The surface this binder covers is a strongly acidic one: aspartates and glutamates ring a patch of greasy side chains, built from helices and the loops between them. The target is a bacterial acyl carrier protein, the small protein that carries growing fatty acyl chains during fatty acid synthesis. The binder is an antibody Fv, a heavy domain (H:) paired with a light domain (L:), and residues are counted straight along each chain. Everything said here about structure and binding comes from computation; none of it has been measured.

Target: MIFEKLAALLAEQFSVDVDSITMDTTFEDLNADSLDIVELTMALEEEFGLEEMEDEDLSGIATVADLVRYLKSKLDD

Starting design: VH: QVQLQQWGAGLLKPSETLSLTCAVYGVPGKIRLNYWIRQPPGKGLEWIGEILMELLTAYNPSLKSRVTISVDTSKNQFSLKLSSVTAADTAVYYCARLSVLGSEPGRFGLDIWGQGTMVTVSS VL: DIQMTQSPSSLSASVGDRVTITCRASQSIRSRLNWYQQKPGKAPKLLIYAASNLQSGVPSRFSGSGSGTDFTLTISSLQPEDFATYYCQQLYSYPRTFGQGTKLEIK

Structure prediction before any mutation:
């Protein structure tokens, strides 16, 4: 499941309980700064075998749900 | 190679708004994290703020009430506005771009800088 | 805010000398420390990133070390073109902060 993998990455990177992560979770909820988000994109590329994420891909991503939709579109599940 | 060019008015009167633009040229990085930094004459460097596309903007608390950083993705440009300037805002202003310099966590640096714009606020 | 304190504030040295500049963070920044060189009238130039990694195109006489709170920049054999002011910068937390600078003068 994309959400479960994503929640595990977020929990590890931000040192939070994986059960606290929902589809509505935002970067602000995680106290993420800009460099945390850059590191997250690198981790996502590795975990999901993605080609390089582009700046435009990040535009409009505000929640975990947005990331799940993005990942589904790239993985063509 | 990515290059930055910056422009804007260099002479202001008190209470005016400083407005600078920085254009990104060349092969852009995959993640665009852009910085504004200033340096008063004879003094050190001060982080003004940064913008990660339209996703996240962060400002120095000392300037937060007066500063806005924005991006125009269609023109590959980002900008700085600093309102209600005083003589204390006299400085060289730089735009800069953060790059990922390695695959391990924490490998970042401001390796690309604009040429700098001297901004003088008359007393 | 994380304060970055450089030592010394200035120094004079001769060509060929080994030069060490230190930077101390007021709290742990792990290895999220960069070093920059700035010459008069020019933008800063990145030398070292993540405490110890040499930026592309920077001479191998420059090196960095440290983690946590105490960091050093070393020039193993000073050259005339190394006359500059050096800054450390932390990228660990907001606000991003620089050290006050170290001015290196050649005797």
């Amino acid at each position: 499941m994309i959400f479960e993998k994503l929640a595990a990455l977020l929990a590890e990177q931000f040192s939070v309980d994986v059960d606290s992560i929902t589809m509505d979770t935002t970067f602000e909820d995680l106290n993420a700064d800009s460099l945390d988000i850059v590191e997250l994109t690198m981790a996502l590329e590795e975990e999901f075998g993605l080609e390089e994420m582009e700046d435009e891909d990040l535009s409009g991503i505000a929640t975990v749900a947005d990331l799940v939709r993005y990942l589904k579109s790239k993985l063509d599940d | 190679q990515v290059q930055l060019q910056q422009w804007g008015a260099g002479l202001l009167k008190p209470s005016e708004t400083l407005s600078l633009t920085c254009a990104v040229y060349g092969v852009p990085g995959k993640i665009r994290l852009n910085y504004w930094i200033r340096q008063p004459p004879g003094k050190g460097l001060e982080w003004i703020g940064e913008i990660l596309m339209e996703l996240l903007t962060a400002y120095n608390p000392s300037l937060k009430s007066r500063v806005t950083i924005s991006v125009d993705t269609s023109k590959n440009q980002f900008s700085l506005k600093l309102s209600s300037v005083t003589a204390a805002d006299t400085a060289v202003y730089y735009c800069a771009r953060l790059s990922v310099l390695g695959s391990e966590p924490g490998r970042f640096g401001l390796d690309i800088w604009g040429q700098g714009t001297m901004v003088t606020v008359s007393s | 805010d994380i304060q970055m304190t450089q030592s010394p504030s200035s120094l004079s040295a001769s060509v060929g000398d080994r030069v060490t500049i230190t930077c101390r963070a007021s709290q742990s920044i792990r290895s999220r420390l960069n070093w920059y060189q700035q010459k008069p009238g020019k933008a800063p130039k990145l030398l070292i990133y993540a405490a110890s990694n040499l930026q592309s195109g920077v001479p191998s006489r420059f090196s960095g070390s440290g983690s946590g709170t105490d960091f050093t920049l070393t020039i193993s054999s000073l050259q005339p073109e190394d006359f500059a002011t050096y800054y450390c910068q932390q990228l660990y937390s907001y606000p991003r902060t620089f050290g006050q600078g170290t001015k290196l003068e050649i005797k």

In the starting model, the first heavy-chain loop runs along the target's acidic stretch from Glu52 to Asp55. The second heavy loop brings leucines to Phe27, Ser34 and Ile37. The third sets H:Phe108 against Leu35, Val38 and Glu39, while the light chain reaches Asp33, Ser34, Leu35 and Glu39. This is the first template. Each design below edits the current template, and a design predicted to bind better takes its place.

Q: Take H:E54G + L:Y94M. H:Glu54, in the second heavy loop, has no lasting contact with the target. L:Tyr94, in the third light loop, lies against the target's Asp33 and hydrogen-bonds through its side chain to the backbone of Ser34. Does this pair undermine what the template already does well against the target?

A: No, it is predicted to keep pace, and the template stays as it is. H:Gly54 only skirts Leu58 and Ser59. L:Met94 still covers Asp33 but has no hydrogen bond to Ser34. Perhaps the packing that methionine retains is enough to offset that loss.

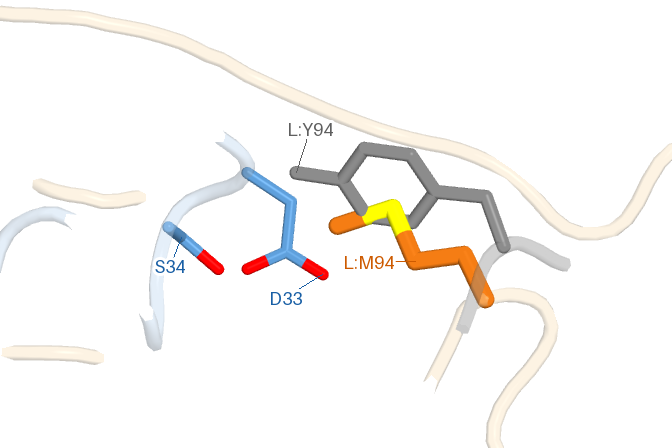
Close-up of L:Y94M, with the old side chain gray, the new one orange and the target's Asp33 and Ser34 blue. These views use one predicted model apiece and draw its polar contacts as dashes; the text goes by what most predictions agree on, which may be fewer bonds.

Q: Next comes H:K30R + H:L33V, both in the first heavy loop. H:Lys30 lies along the target's Glu52, forms a salt bridge with it, and shares a backbone-to-backbone hydrogen bond with Asp55. H:Leu33 touches Ser34 and Leu35. Briefly: this pair and binding?

A: Improves it, by prediction, so both edits are carried forward. H:Arg30 now forms salt bridges with both Glu45 and Glu52, though the backbone bond to Asp55 is gone. H:Val33 keeps Ser34 and gives up Leu35. Nearby, H:Ile31 gains a backbone-to-backbone bond with Met53, and H:Leu52 and H:Met53 reach Leu58, while H:Arg32 loses its salt bridge with Asp55. A positive charge that meets two acids instead of one is a plausible reason, but the pair was not separated.

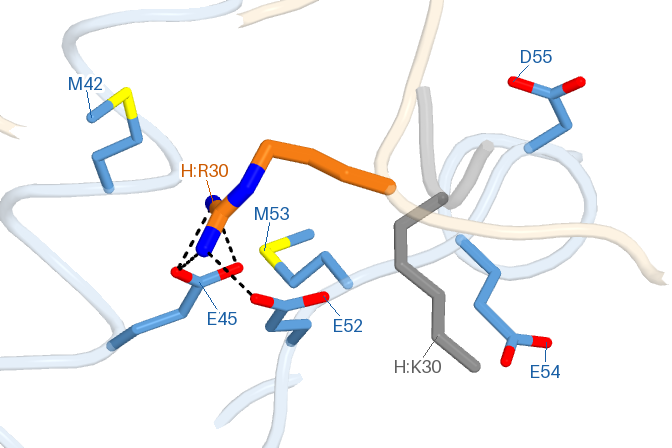
Close-up of H:K30R, with the target's Met42, Glu45, Glu52, Met53, Glu54 and Asp55.

Q: H:P28S changes a residue at the start of the same loop, where H:Pro28 merely brushes the target's Glu54. In terms of binding, is this design an improvement or a regression over the template?

A: Neither; it is predicted to perform on par, and the template is kept. H:Ser28 brushes Glu54 just as the proline does. With so little contact to begin with, there is probably little to win or lose.

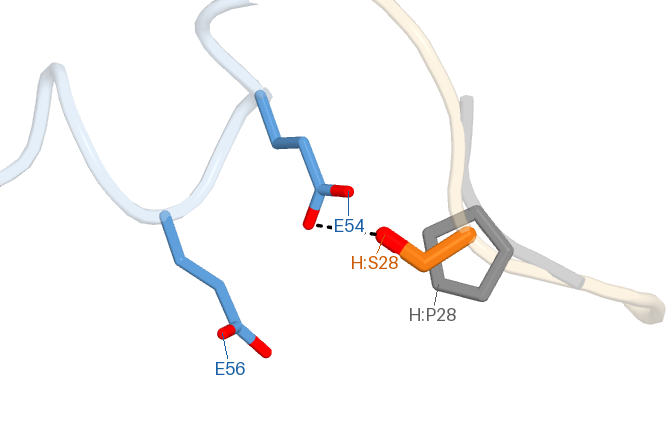
Close-up of H:P28S, with the target's Glu54 and Glu56.

Q: H:V100P falls in the third heavy loop, where H:Val100 rests against the target's Met42. Is it something I'd regret ordering, binding-wise?

A: No, the prediction is better binding, and the proline joins the template. H:Pro100 now rests against Val38 rather than Met42. One greasy contact replaces another, so the contacts don't explain the gain; proline's stiffness may help hold the loop, but that is only an inference.

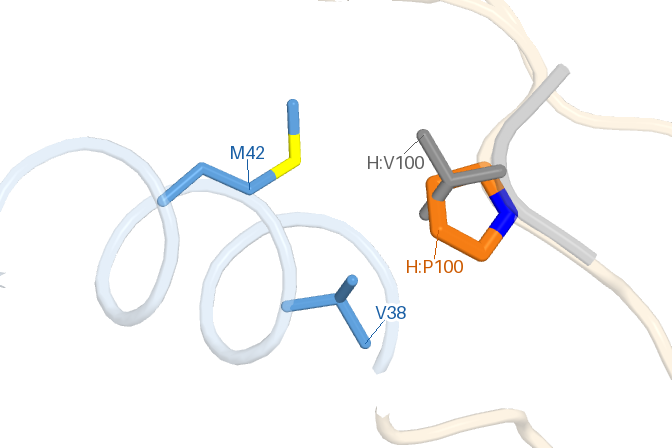
Close-up of H:V100P, with the target's Val38 and Met42.

Q: Consider H:I31V + H:L56F. H:Ile31 touches the target's Thr41, Met53, Glu54 and Leu58 and holds its backbone bond with Met53. H:Leu56, in the second heavy loop, lies over Asp33, Ser34 and Ile37. Is the pair expected to be affinity-enhancing or affinity-reducing?

A: Expected to be enhancing, and both edits enter the template. H:Val31 keeps the backbone bond, trading side-chain contact with Met53 for contact with Asp55. H:Phe56 covers Ala32, Asp33 and Ser34 but leaves Ile37. H:Pro100 regains Met42. There are losses too: H:Leu98 leaves Leu35, L:Tyr94 drops its bond to the Ser34 backbone, and L:Arg96 its salt bridge with Asp33. The broad phenylalanine ring may suit the loop around Asp33, though the valine could equally be responsible.

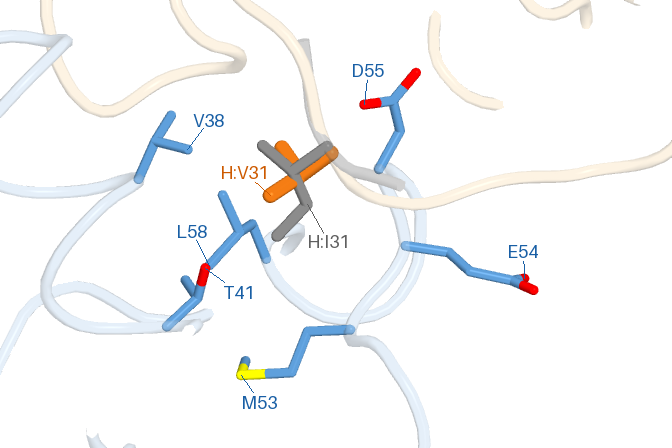
Close-up of H:I31V, with the target's Val38, Thr41, Met53, Glu54, Asp55 and Leu58.

Q: Now H:R30Y + H:S103K. In the current template H:Arg30 hydrogen-bonds to the target's Thr41, lies against Met42 and Glu52, and forms salt bridges with Glu45 and Glu52. H:Ser103, in the third heavy loop, just grazes Met42. Does this pair impair binding to the target?

A: Yes, binding is predicted to be impaired, and the template stands. H:Tyr30 keeps only Glu52, by packing and a hydrogen bond, and H:Lys103 finds no lasting partner. H:Val31 also slips away from Thr41 and Asp55. Tyrosine has no positive charge to offer two glutamates, which probably matters here.

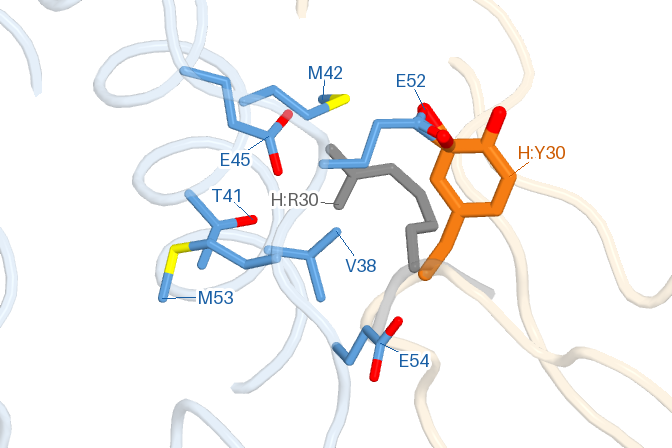
Close-up of H:R30Y, with the target's Val38, Thr41, Met42, Glu45, Glu52, Met53 and Glu54.

Q: H:G102L adds a bulky greasy side chain to the third heavy loop, where H:Gly102 lies at the margin near the target's Met42. Does it undermine what the template already does well?

A: No, it is predicted to keep pace, and the template is unchanged. H:Leu102 gets no closer to Met42 than the glycine did. A greasy side chain adds little, it seems, where it finds no greasy surface to cover.

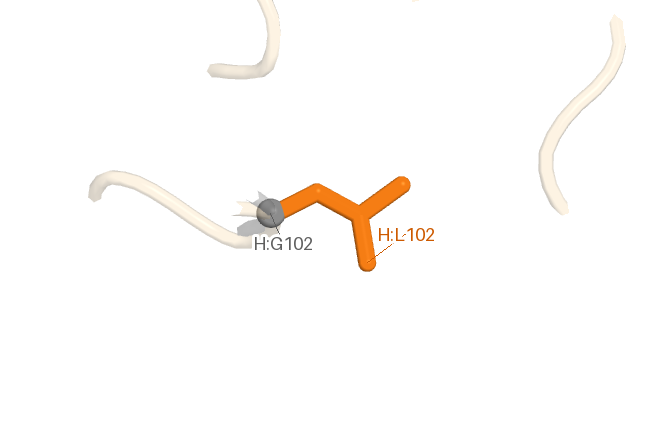
Close-up of H:G102L, with no target residue near enough to be drawn.

Q: H:G29R + H:F56L touches two heavy loops. H:Gly29 sits loosely near the target's Met53, Glu54 and Asp55, and H:Phe56 covers Ala32, Asp33 and Ser34. Briefly: this pair and binding?

A: Impairs it, by prediction, so neither edit is kept. H:Leu56 returns to Asp33, Ser34 and Ile37, losing Ala32. H:Arg29 hovers near Glu52, Met53 and Glu54 without forming a salt bridge, and H:Arg30 loses its bond to Thr41. The smaller, non-aromatic leucine may cover the loop less well, but the arginine could share the blame.

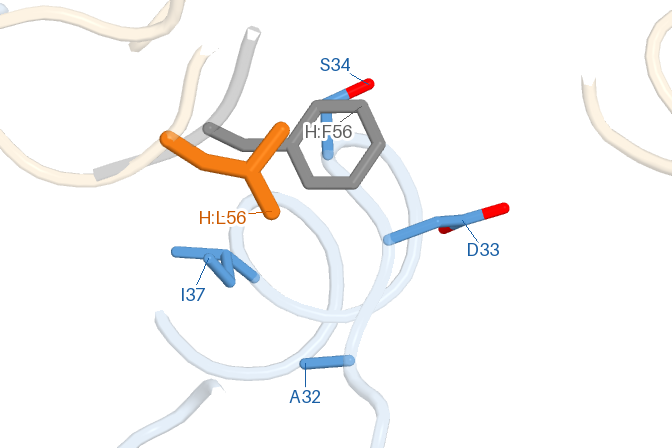
Close-up of H:F56L, with the target's Ala32, Asp33, Ser34 and Ile37.

Q: H:G29L + H:F108D pairs the same loosely placed glycine with H:Phe108, which sits in the third heavy loop against the target's Leu35, Val38 and Glu39. In terms of binding, is this design an improvement or a regression over the template?

A: A regression, and a large one by prediction; the template remains. H:Asp108 leaves all three partners and ends up only loosely near Glu52. H:Leu29 does gain a backbone-to-backbone bond with Asp55, and H:Arg30 swaps its salt bridge with Glu45 for one with Glu54. A small, negatively charged side chain is a poor match for greasy neighbours on an acidic surface, which likely accounts for much of the drop.

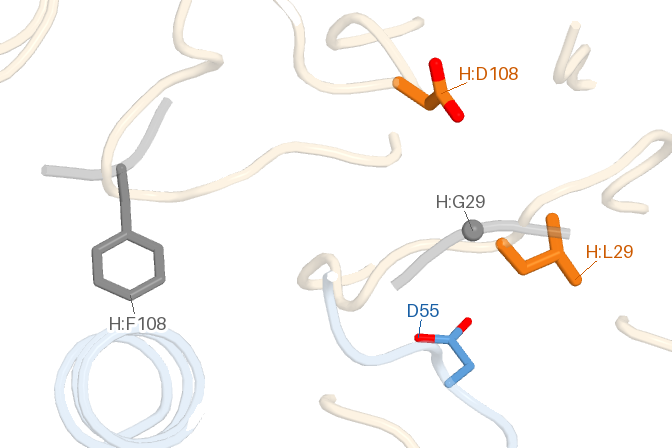
Close-up of H:F108D and H:G29L, the old binder laid onto the new pose, with the target's Asp55.

Q: H:G29H + H:R30Q changes two neighbours in the first heavy loop. H:Gly29 has only loose contacts around the target's Asp55; H:Arg30 holds Thr41, Met42, Glu45 and Glu52 as before. Is this something I'd regret ordering, binding-wise?

A: Probably; binding is predicted to get worse, and the template is kept. H:His29 gains a backbone-to-backbone bond with Asp55, yet H:Gln30 retains only its packing against Glu52. H:Val31 again loses Thr41 and Asp55. Glutamine is polar but uncharged, so both salt bridges go, a likely part of the cost.

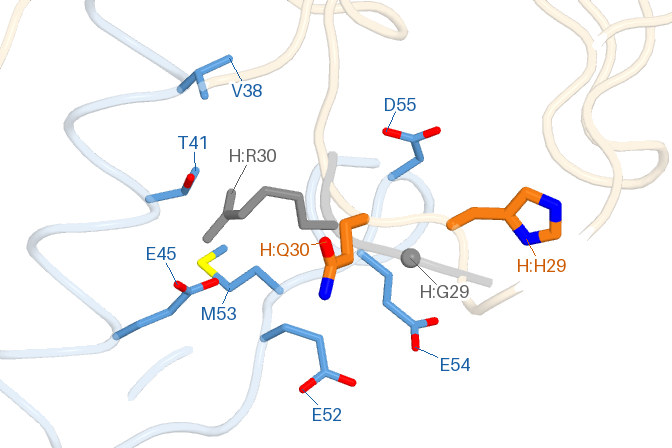
Close-up of H:R30Q and H:G29H, with the target's Val38, Thr41, Glu45, Glu52, Met53, Glu54 and Asp55.

Q: H:G106N gives a side chain to a third-loop glycine whose backbone hydrogen-bonds to the target's Glu39. Is it expected to be affinity-enhancing or affinity-reducing?

A: Expected to be neither, so the template does not change. H:Asn106 makes the same backbone bond to Glu39, and its side chain adds no new contact. Since the backbone does the work, the side chain probably matters little.

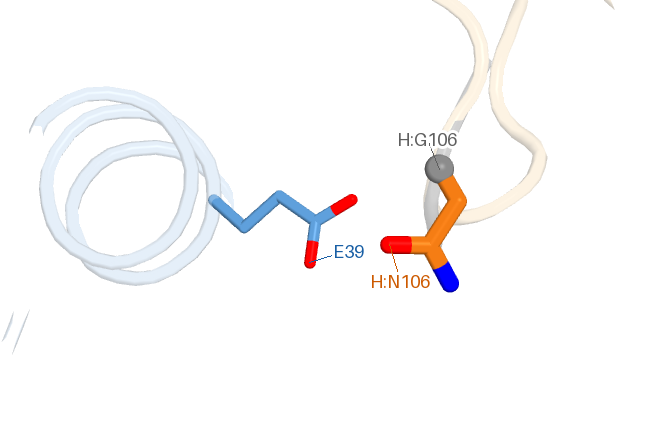
Close-up of H:G106N, with the target's Glu39.

Q: H:V31I + H:F56S revisits two positions. H:Val31 touches the target's Thr41, Glu54, Asp55 and Leu58 and bonds to Met53 through its backbone; H:Phe56 covers Ala32, Asp33 and Ser34. Does the pair impair binding to the target?

A: Yes, the prediction is weaker binding, and the template holds. H:Ile31 keeps the backbone bond and takes Met53 in place of Asp55. H:Ser56 retains only Ser34. The light chain recovers L:Tyr94's bond to the Ser34 backbone and L:Arg96's salt bridge with Asp33, without rescuing the design. Serine is too small to cover what phenylalanine covers, a probable cause, though the isoleucine is not cleared.

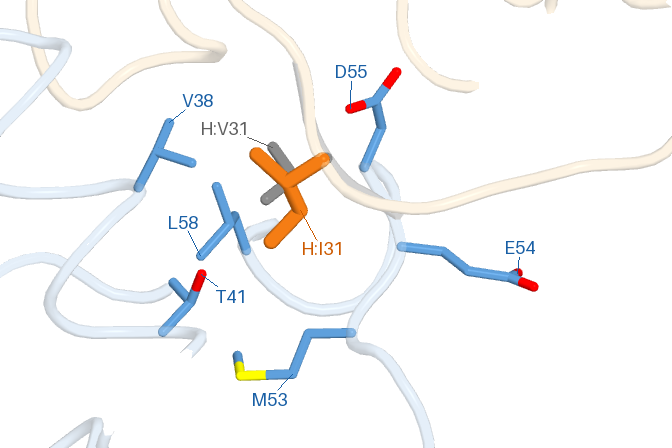
Close-up of H:V31I, with the target's Val38, Thr41, Met53, Glu54, Asp55 and Leu58.

Q: H:L55V + H:F108Q trims one greasy residue and makes another polar. H:Leu55, in the second heavy loop, fits against the target's Phe27, Ile37 and Leu58; H:Phe108 covers Leu35, Val38 and Glu39. Does the pair undermine what the template already does well?

A: Yes, it is predicted to undermine it, and neither edit is kept. H:Val55 holds Phe27 and Leu58 and finds Ile61, but loses Ile37. H:Gln108 hydrogen-bonds to Glu39 and to the backbone of Leu35, yet no longer covers Val38. H:Glu50 also comes close to Asp33, a meeting of like charges. Lost greasy cover may outweigh the new hydrogen bonds, with the two edits' shares unknown.

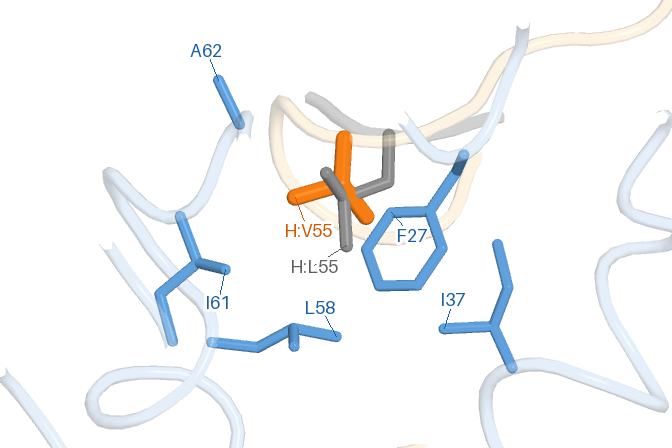
Close-up of H:L55V, with the target's Phe27, Ile37, Leu58, Ile61 and Ala62.

Q: H:F108W keeps an aromatic ring at H:Phe108's place against the target's Leu35, Val38 and Glu39, but a larger one. Briefly: this edit and binding?

A: Impairs it, by prediction, and the phenylalanine stays. H:Trp108 keeps all three neighbours and even adds a hydrogen bond to Glu39, while H:Val31 loses Thr41. These contacts don't explain the decline; the extra bulk may fit less comfortably, but that is a guess from size alone.

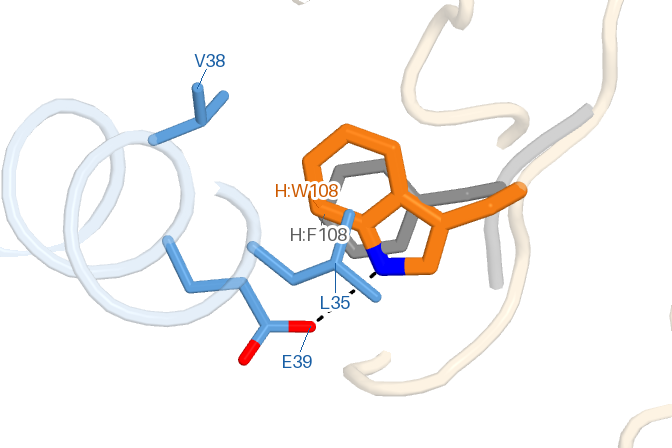
Close-up of H:F108W, with the target's Leu35, Val38 and Glu39.

Q: H:L55E + H:F56D puts two acids side by side in the second heavy loop. H:Leu55 fits against the target's Phe27, Ile37 and Leu58, and H:Phe56 against Ala32, Asp33 and Ser34. In terms of binding, is this design an improvement or a regression over the template?

A: A regression, predicted to be large, and the template stays put. Neither H:Glu55 nor H:Asp56 keeps a lasting contact, and H:Arg30 loses its bond to Thr41. Negative charges have little to gain from greasy side chains or from an acidic target, so the pair's failure is unsurprising, even if its halves can't be weighed separately.

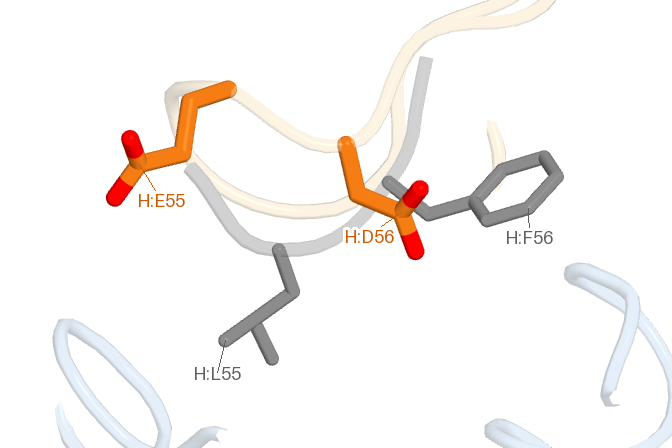
Close-up of H:L55E and H:F56D, the old binder laid onto the new pose, with no target residue near enough to be drawn.

Q: H:R30N + H:R97Q removes two positive charges. H:Arg30 bonds to the target's Thr41 and forms salt bridges with Glu45 and Glu52; H:Arg97, in the third heavy loop, forms one with Asp55. Is this something I'd regret ordering, binding-wise?

A: Probably; binding is predicted to get far worse, and the template is retained. H:Asn30 has only glancing contact with the stretch from Glu52 to Asp55, and H:Gln97 has no lasting contact at all. L:Arg96 regains its salt bridge with Asp33, but that does not make up the difference. Losing both arginines' salt bridges to an acidic surface is the likely reason.

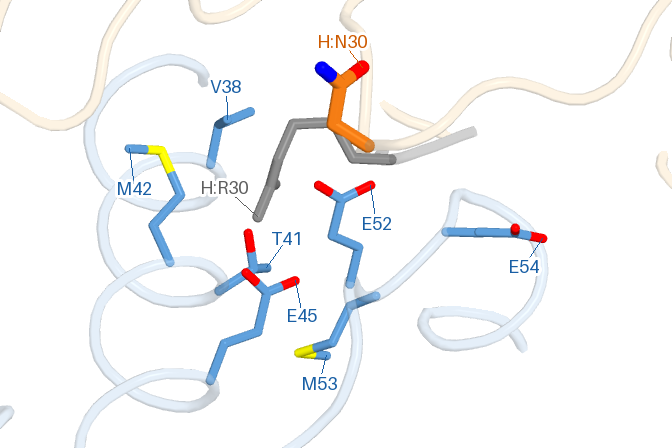
Close-up of H:R30N, with the target's Val38, Thr41, Met42, Glu45, Glu52, Met53 and Glu54.

The best design overall is therefore the template that emerged from H:I31V + H:L56F. It differs from the start by H:K30R, H:I31V, H:L33V, H:L56F and H:V100P, and is predicted to bind far better than the starting design.

Final design: VH: QVQLQQWGAGLLKPSETLSLTCAVYGVPGRVRVNYWIRQPPGKGLEWIGEILMELFTAYNPSLKSRVTISVDTSKNQFSLKLSSVTAADTAVYYCARLSPLGSEPGRFGLDIWGQGTMVTVSS VL: DIQMTQSPSSLSASVGDRVTITCRASQSIRSRLNWYQQKPGKAPKLLIYAASNLQSGVPSRFSGSGSGTDFTLTISSLQPEDFATYYCQQLYSYPRTFGQGTKLEIK

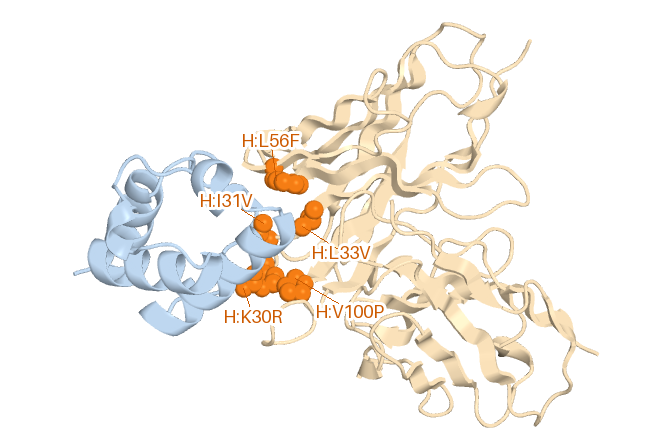
The whole final complex, target pale blue and binder pale orange, with the side chains that differ from the start shown as orange spheres.

What does this target want from a binder? Above all, the predictions favor positive charge facing its acids. Arginine at H:30 meets Glu45 and Glu52, and designs with tyrosine, glutamine or asparagine there all fare worse, though each carried a second edit. H:Arg97, opposite Asp55, looks worth keeping on the strength of one paired test.

The greasy patch wants greasy side chains of the right size. Leucine at H:55 suits Phe27, Ile37 and Leu58; valine and glutamate there both appear in losing pairs. Phenylalanine at H:56 covers the loop around Asp33, and leucine, serine and aspartate all come with losses, again in pairs. At H:108 phenylalanine is favored: tryptophan alone is predicted to be worse, so more bulk is not better, and the designs with glutamine or aspartate also lose. Proline at H:100 helps by itself. Valine at H:31 and H:33 belongs to the best design, but its own share is unproven.

Some places are forgiving. H:28 and H:102 tolerate their single edits, and H:106 works through its backbone, so asparagine serves as well as glycine. H:29 remains unsettled, since every edit there came with another. What to avoid is clearer: acids set against this already acidic surface, and polar or undersized side chains where the greasy patch needs cover.